The target was the Fungal N-terminal domain-containing protein from Leotiomycetes, possibly a single domain of it.

Target sequence: MAELGVAGSAVGIISLGIQACQGLMQYYGSWKDAPRDVAQMCKSVRNLEETLKVLKVTIKDKGVATQAETGVQNSIDACSVSIDELQGELIRVREVKGDSIWSKVHGQGRRLLYPFRESTLLKLKGIVAEIRENLSLAVDVLHL

Starting binder sequence: PPLTEEQRERLRELREHRRMLRRRLRRSRRIRRDGAAAPGGESPQDAAVGARTTEQLQARIAHVEAQIAAVEAS

Nothing was measured experimentally; all structures and binding effects are computational predictions.

## Candidate 1: p.Met20Gln

Met20, in the binder's first helix, rested against target Asp84. Checked in silico, p.Met20Gln looked like a major downgrade. The candidate had no reliable binding pose. Glutamine is similar in length to methionine but ends in a polar amide, which may have been costly to bury here.

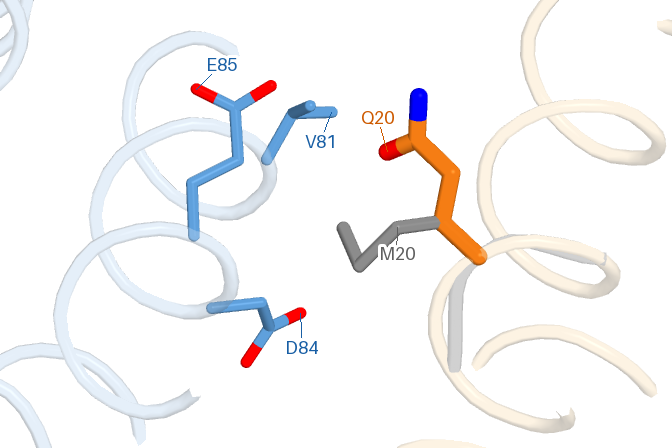
Close-up of p.Met20Gln laid onto the earlier pose, with the old side chain gray, the new one orange and target Val81, Asp84 and Glu85 blue. Here and below, any dashes link polar atoms that lie close in one sampled model; only those that persist from model to model count as bonds in the text.

## Candidate 2: p.Gln67Glu

Gln67, in the binder's second helix, had no persistent contact with the target. In the predictions, p.Gln67Glu seemed to diminish affinity sharply. The docking became uncertain, and no lost contact explained why. The added negative charge might have been unwelcome near an acidic target surface.

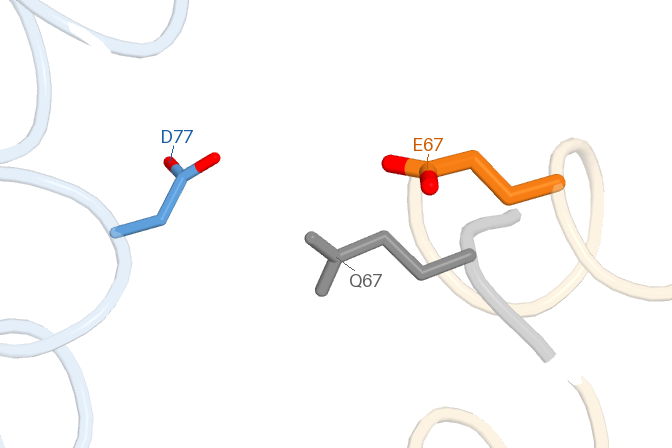
Close-up of p.Gln67Glu with target Asp77.

## Candidate 3: p.His63Gly

His63, also in the binder's second helix, did not consistently reach the target. Following p.His63Gly, the target was predicted to be bound far worse than by the working design, still the starting sequence. No dependable pose emerged. The contacts offered no explanation, although glycine's flexibility could have weakened the helix.

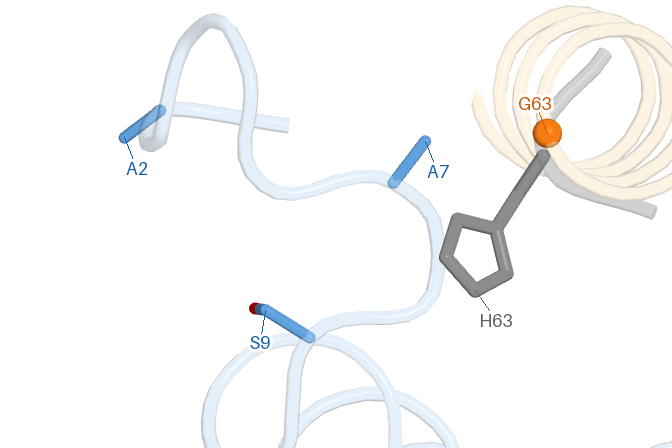
Close-up of p.His63Gly with target Ala2, Ala7 and Ser9.

## Candidate 4: p.His17Tyr + p.Gln56Glu

In the binder's first helix, His17 touched target Val81 and hydrogen-bonded to target Asp84. In the second, Gln56 lay against target Leu16 and hydrogen-bonded to target Gln19 and Gln87. Together, these replacements within the binding region were predicted to strongly disfavor binding.

The candidate could not be placed with confidence. Tyrosine may have been too large for the histidine's site, and glutamate, being charged and unable to donate hydrogen bonds, may have suited the glutamine's partners poorly. Neither replacement could be blamed individually.

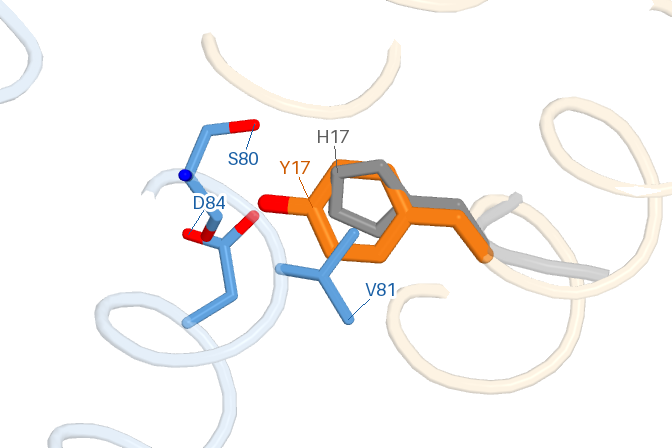
Close-up of p.His17Tyr laid onto the earlier pose, with target Ser80, Val81 and Asp84.

## Candidate 5: p.Arg60His

Arg60, in the binder's second helix, contacted target Leu16 and Asp84 and formed a salt bridge with the latter. The in silico check of p.Arg60His pointed to a large downgrade. The model gave no trustworthy complex. Histidine is shorter and mostly uncharged, so it probably could not reproduce arginine's reach or its charge pairing.

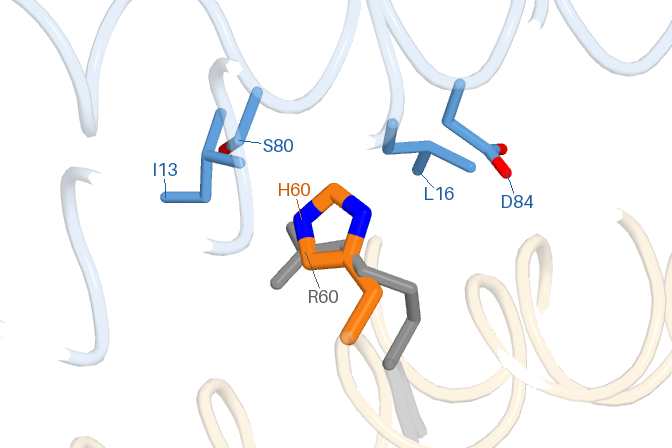
Close-up of p.Arg60His with target Ile13, Leu16, Ser80 and Asp84.

## Candidate 6: p.Ser28Leu

Ser28, in the binder's first helix, made no lasting target contact. Computationally, p.Ser28Leu seemed to enhance affinity, and the candidate became the working design. The new leucine settled against target Ile91. A larger, nonpolar side chain probably covered hydrophobic surface that serine could not reach, and leucine's preference for helices may also have helped.

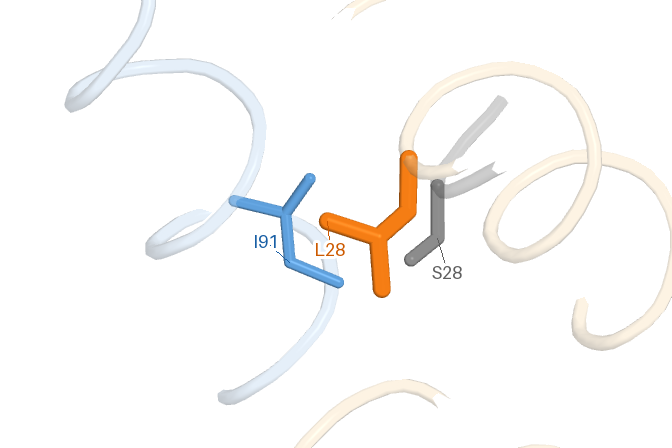
Close-up of p.Ser28Leu with target Ile91.

## Candidate 7: p.Arg27Asp + p.Ala59Val

Arg27, in the binder's first helix, formed a salt bridge with target Glu95 while lying against the like-charged target Arg92. Binder Ala59, in the second helix, only grazed target Leu4 and Ala7. After both replacements, the target was expected to be bound much worse than by the working design.

The pose was unreliable. Aspartate would have turned attraction to target Glu95 into repulsion, a plausible cause, but the branched valine arrived with it and their effects were not separated.

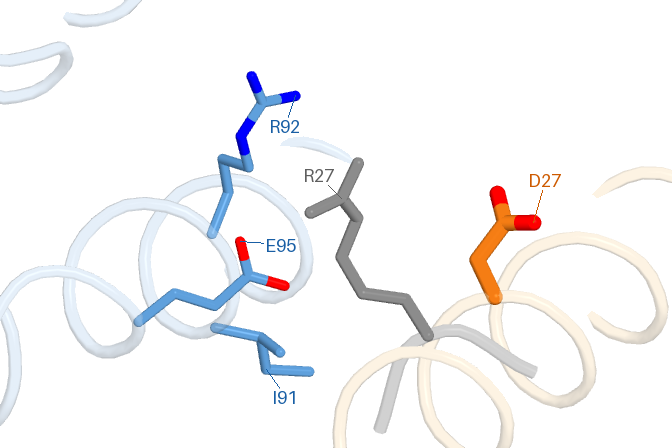
Close-up of p.Arg27Asp with target Ile91, Arg92 and Glu95.

## Candidate 8: p.Ala62Val

Ala62, in the binder's second helix, sat against target Leu4. At this spot in the binding region, p.Ala62Val was computed to disfavor binding heavily. No convincing docked arrangement was found. Valine is bulkier than alanine and less comfortable in a helix, so crowding or helix strain may have outweighed any extra hydrophobic contact.

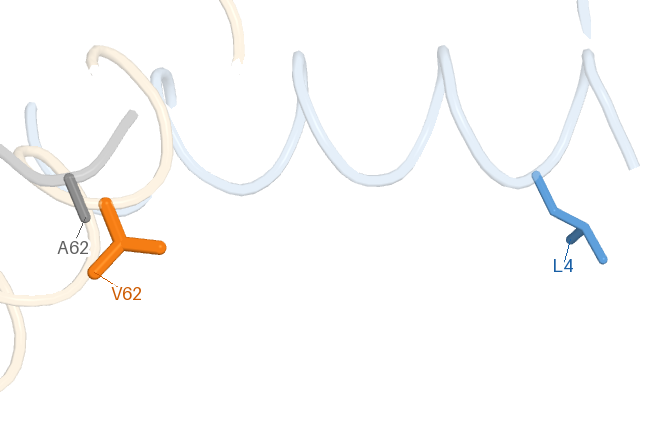
Close-up of p.Ala62Val with target Leu4.

## Candidate 9: p.Arg30Gln + p.Arg60Asn

Binder Arg30, in the first helix, formed a salt bridge with target Glu95. Binder Arg60 formed one with target Asp84, touched target Leu16 and hydrogen-bonded to the backbone of target Ala7. Checked in silico, the pair of replacements looked like a severe downgrade.

The binder's position was left unresolved. Neutral amides cannot form salt bridges, so charge pairing was presumably lost at both ends of the site. How much each replacement mattered was unclear.

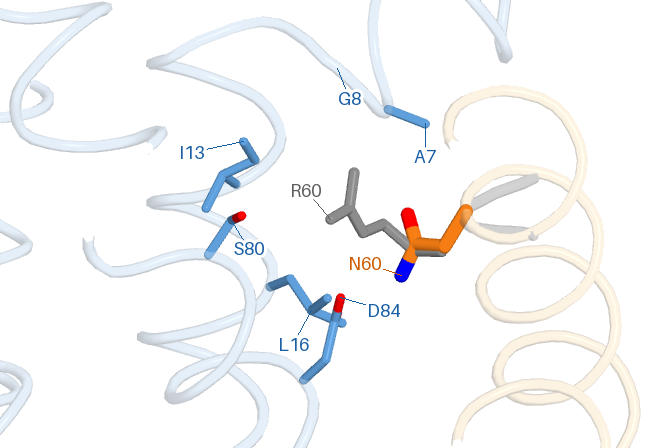
Close-up of p.Arg60Asn laid onto the earlier pose, with target Ala7, Gly8, Ile13, Leu16, Ser80 and Asp84.

## Candidate 10: p.Gln56Tyr

Binder Gln56 still touched target Leu16 and hydrogen-bonded to target Gln19 and Gln87. In the model, p.Gln56Tyr seemed to diminish affinity greatly. Tyrosine kept the contact with target Leu16, and binder Arg60 gained one against target Ala7, but the hydrogen bonds to the target glutamines disappeared. The site apparently needed an amide's donor and acceptor more than additional bulk.

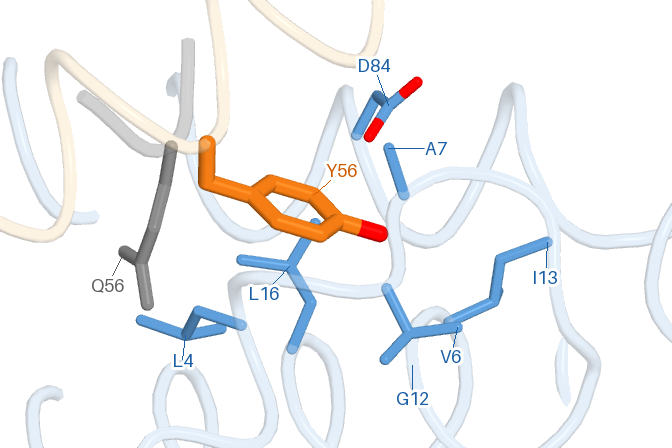
Close-up of p.Gln56Tyr with target Leu4, Val6, Ala7, Gly12, Ile13, Leu16 and Asp84.

## Candidate 11: p.Arg24Asn

Arg24, in the binder's first helix, lay over target Gly88 and formed a salt bridge with target Glu89, close to the like-charged target Lys123. Following p.Arg24Asn, the target was predicted to be bound far better than by the working design, and this candidate took its place.

Asparagine hydrogen-bonded to the backbone of target Asp84. Binder Ile31 gained contact with target Ile91, while binder Thr53 lost it. A glycine leaves the target backbone exposed, and a short polar residue may have let the helices fit more closely there. That fit, with relief from repulsion by target Lys123, could have outweighed the lost salt bridge.

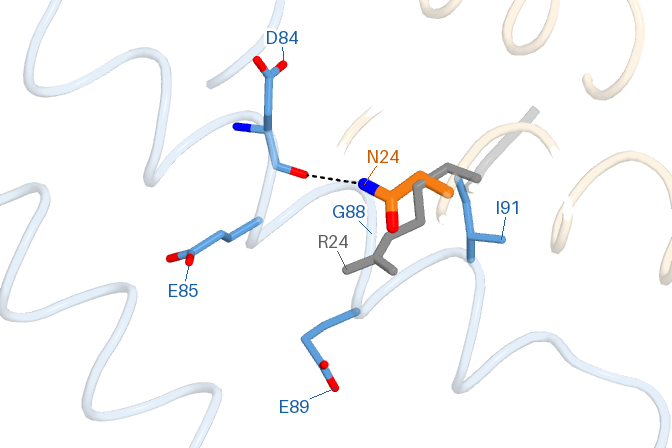
Close-up of p.Arg24Asn with target Asp84, Glu85, Gly88, Glu89 and Ile91.

## Candidate 12: p.Leu28Met + p.Thr53Ile

Binder Leu28 rested on target Ile91, while binder Thr53, in the second helix, only brushed target Gln87 and Ile91. Within the binding region, the combined replacements were predicted to favor binding, and both passed into the working design.

Met28 and Ile53 of the binder each contacted target Ile91. Binder Asp46 gained a salt bridge with target Arg94, and binder Ile31 lost its contact with target Ile91. Nonpolar cover of that isoleucine from both helices was a likely benefit, although neither replacement could be credited alone.

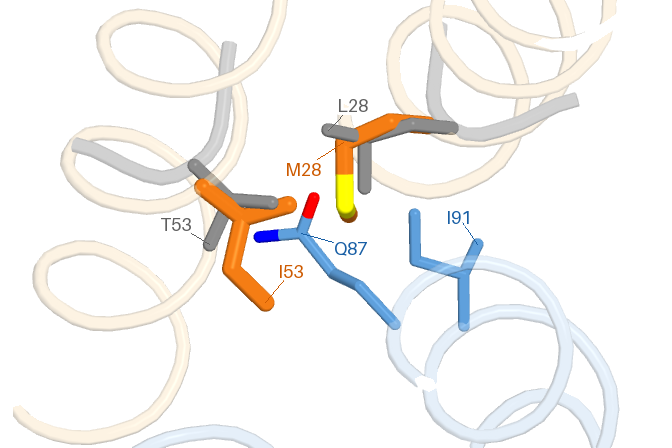
Close-up of p.Leu28Met + p.Thr53Ile with target Gln87 and Ile91.

## Candidate 13: p.Arg10Gly

Arg10, early in the binder's first helix, had no regular partner on the target. Checked in silico, p.Arg10Gly looked like a wash and was not kept. Glycine found no partner either. The position probably lay far enough outside the interface to tolerate losing its side chain.

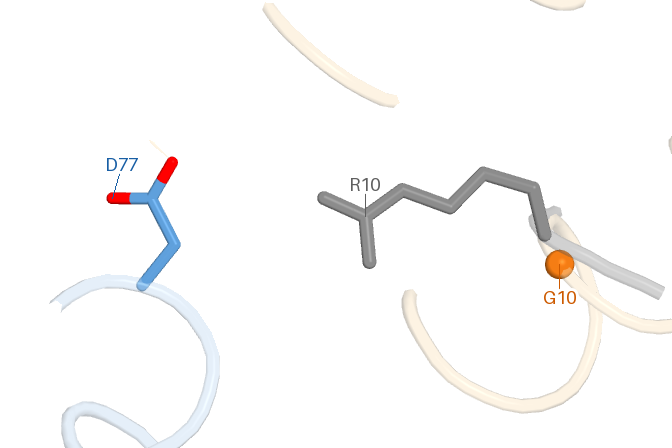
Close-up of p.Arg10Gly with target Asp77.

## Candidate 14: p.Ile31Lys

Ile31, in the binder's first helix, leaned on target Glu95. In the predictions, p.Ile31Lys seemed to leave affinity intact, and the working design stayed unchanged.

Lysine ended up near the like-charged target Arg94. Binder Asn24 gained contact with target Gly88, but binder Arg27 lost its packing against target Ile91 and Glu95, and binder Met28 drew away from target Ile91. These losses did not explain the even result, which suggested some flexibility at this end of the interface.

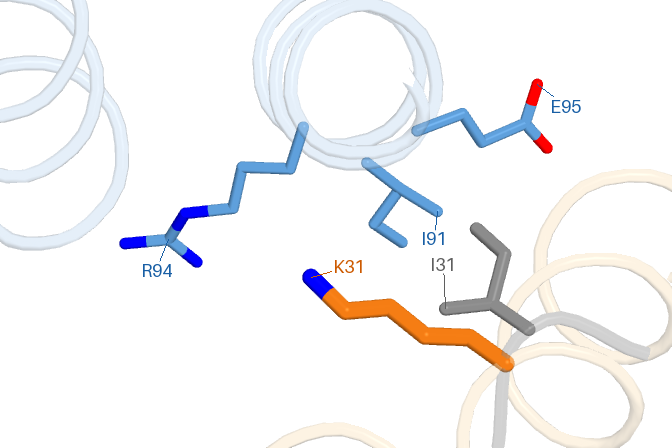
Close-up of p.Ile31Lys with target Ile91, Arg94 and Glu95.

## Candidate 15: p.His17Gln

Binder His17 still touched target Val81 and hydrogen-bonded to target Asp84. With p.His17Gln, the target was expected to be bound about as well as by the working design, which was retained. Glutamine preserved those interactions and added a hydrogen bond to target Ser80. A medium-sized hydrogen-bond donor apparently sufficed, and the extra bond brought no evident gain.

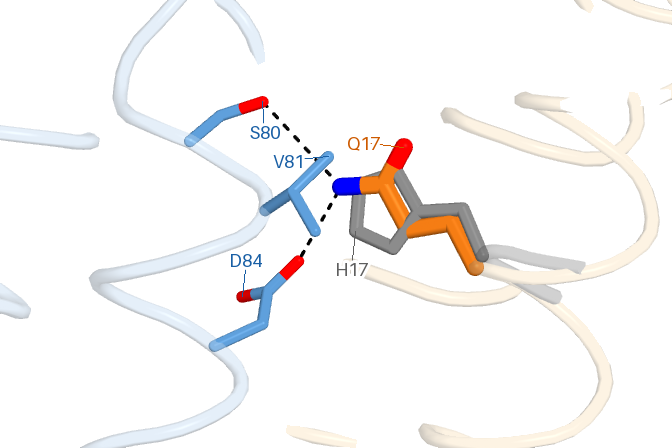
Close-up of p.His17Gln with target Ser80, Val81 and Asp84.

## Candidate 16: p.Ala59Pro + p.Gln67Pro

In the binder's second helix, Ala59 lightly touched target Ala7 and Gln67 remained out of regular contact. Together, the replacements had a neutral predicted influence on binding and were not carried forward.

Binder Pro59 still just reached target Ala7, and binder Pro67 had no partner. Elsewhere, binder Asn24, Val49 and Ile53 gained contact with target Ile91, Arg94 and Gln87, respectively. Proline usually disrupts helices, so this tolerance was surprising and was no assurance of stable folding.

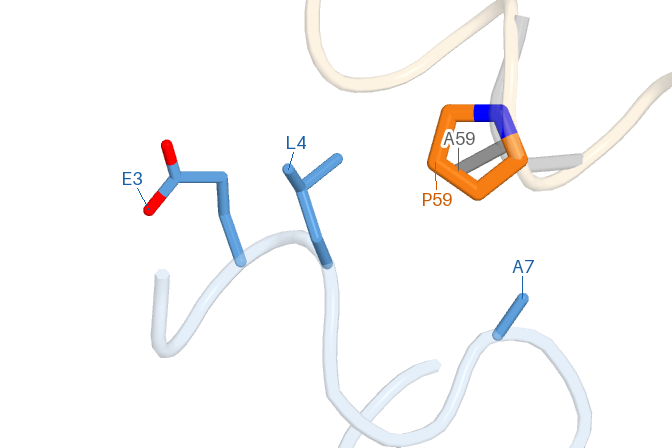
Close-up of p.Ala59Pro with target Glu3, Leu4 and Ala7.

## Candidate 17: p.Arg60Asn

Binder Arg60 now lay against target Ile13, Leu16 and Asp84, keeping its salt bridge to Asp84 and its hydrogen bond to the backbone of target Ala7. Checked in silico, p.Arg60Asn on its own looked like a major downgrade. Asparagine retained only a glancing contact with target Leu16. As with histidine earlier, the likely problem was that a shorter, neutral side chain could neither span the hydrophobic patch nor pair with the aspartate.

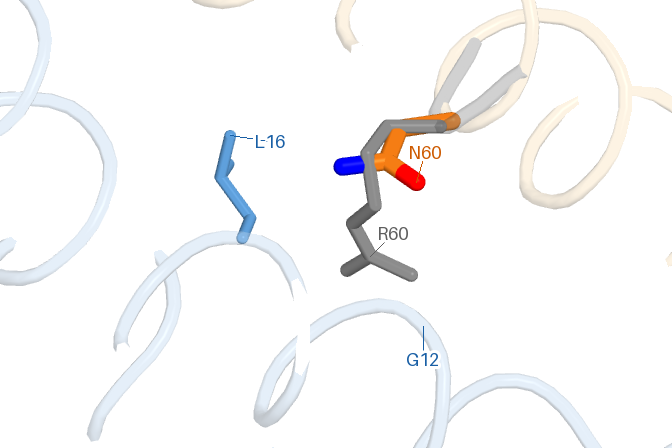
Close-up of p.Arg60Asn, with the old binder laid onto the new pose and target Gly12 and Leu16 drawn.

## Candidate 18: p.Ala59Glu

Binder Ala59 had only its faint contact with target Ala7. Computationally, p.Ala59Glu seemed to leave affinity essentially unchanged, and it was not adopted. Glutamate made no consistent target contact, and the salt bridge between binder Asp46 and target Arg94 disappeared, suggesting that this bridge was dispensable. The tolerance at position 59 also cast more suspicion on p.Arg27Asp in candidate 7, though that candidate had a different background.

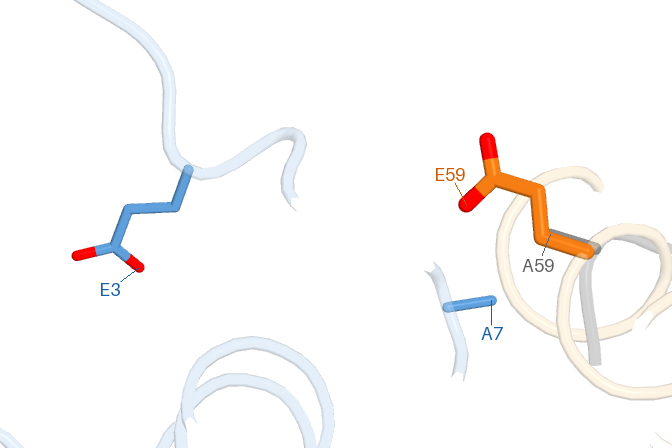
Close-up of p.Ala59Glu with target Glu3 and Ala7.

## Candidate 19: p.Arg10Lys

Binder Arg10 remained without a stable target partner. Following p.Arg10Lys, the target was predicted to be bound about as well as by the working design, which stayed in place. Lysine did not engage the target either, although binder Ile31 regained contact with target Ile91. Together with the glycine result, this suggested that position 10 contributed little.

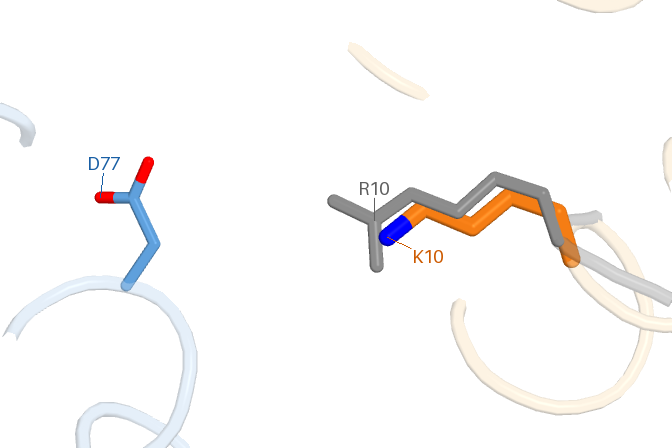
Close-up of p.Arg10Lys with target Asp77.

## The resulting design

The best design overall was candidate 12, which differed from the start by p.Arg24Asn + p.Ser28Met + p.Thr53Ile. It had a confidently modelled interface and was predicted to bind far better than the starting design.

Final binder sequence: PPLTEEQRERLRELREHRRMLRRNLRRMRRIRRDGAAAPGGESPQDAAVGARITEQLQARIAHVEAQIAAVEAS

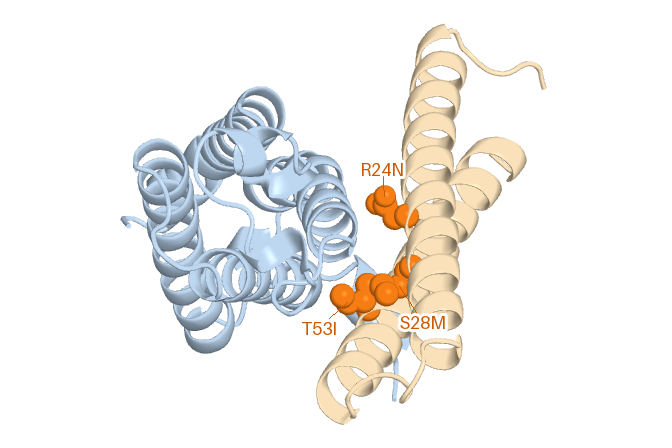
The whole final complex, with the target pale blue, the binder pale orange and the side chains that differ from the start as orange spheres.

## What the predictions favored

The predictions favored a two-helix binder gathered around target Asp84 and Ile91. Target Asp84 was best served by a long, positive arginine at binder position 60, which also covered target Ile13 and Leu16. The same aspartate was met by a histidine or glutamine donor at binder position 17 and by nonpolar Met20 and Leu21. Binder Gln56 supplied the amide that suited target Gln19 and Gln87.

Target Ile91 favored hydrophobic neighbors: leucine or methionine at binder position 28, with isoleucine at 53 accompanying the methionine. At binder position 24, near target Gly88, short, neutral asparagine was much preferred to arginine, although its backbone hydrogen bond did not persist in the final model. Binder Arg27 and Arg30 paired with target Glu95, but neither was tested alone.

The predictions argued against shorter, neutral residues at binder position 60, glutamine at 20, tyrosine at 56, valine at 62, glycine at 63 and glutamate at 67. Binder positions 10, 31 and 59 were more forgiving, but offered no predicted gain.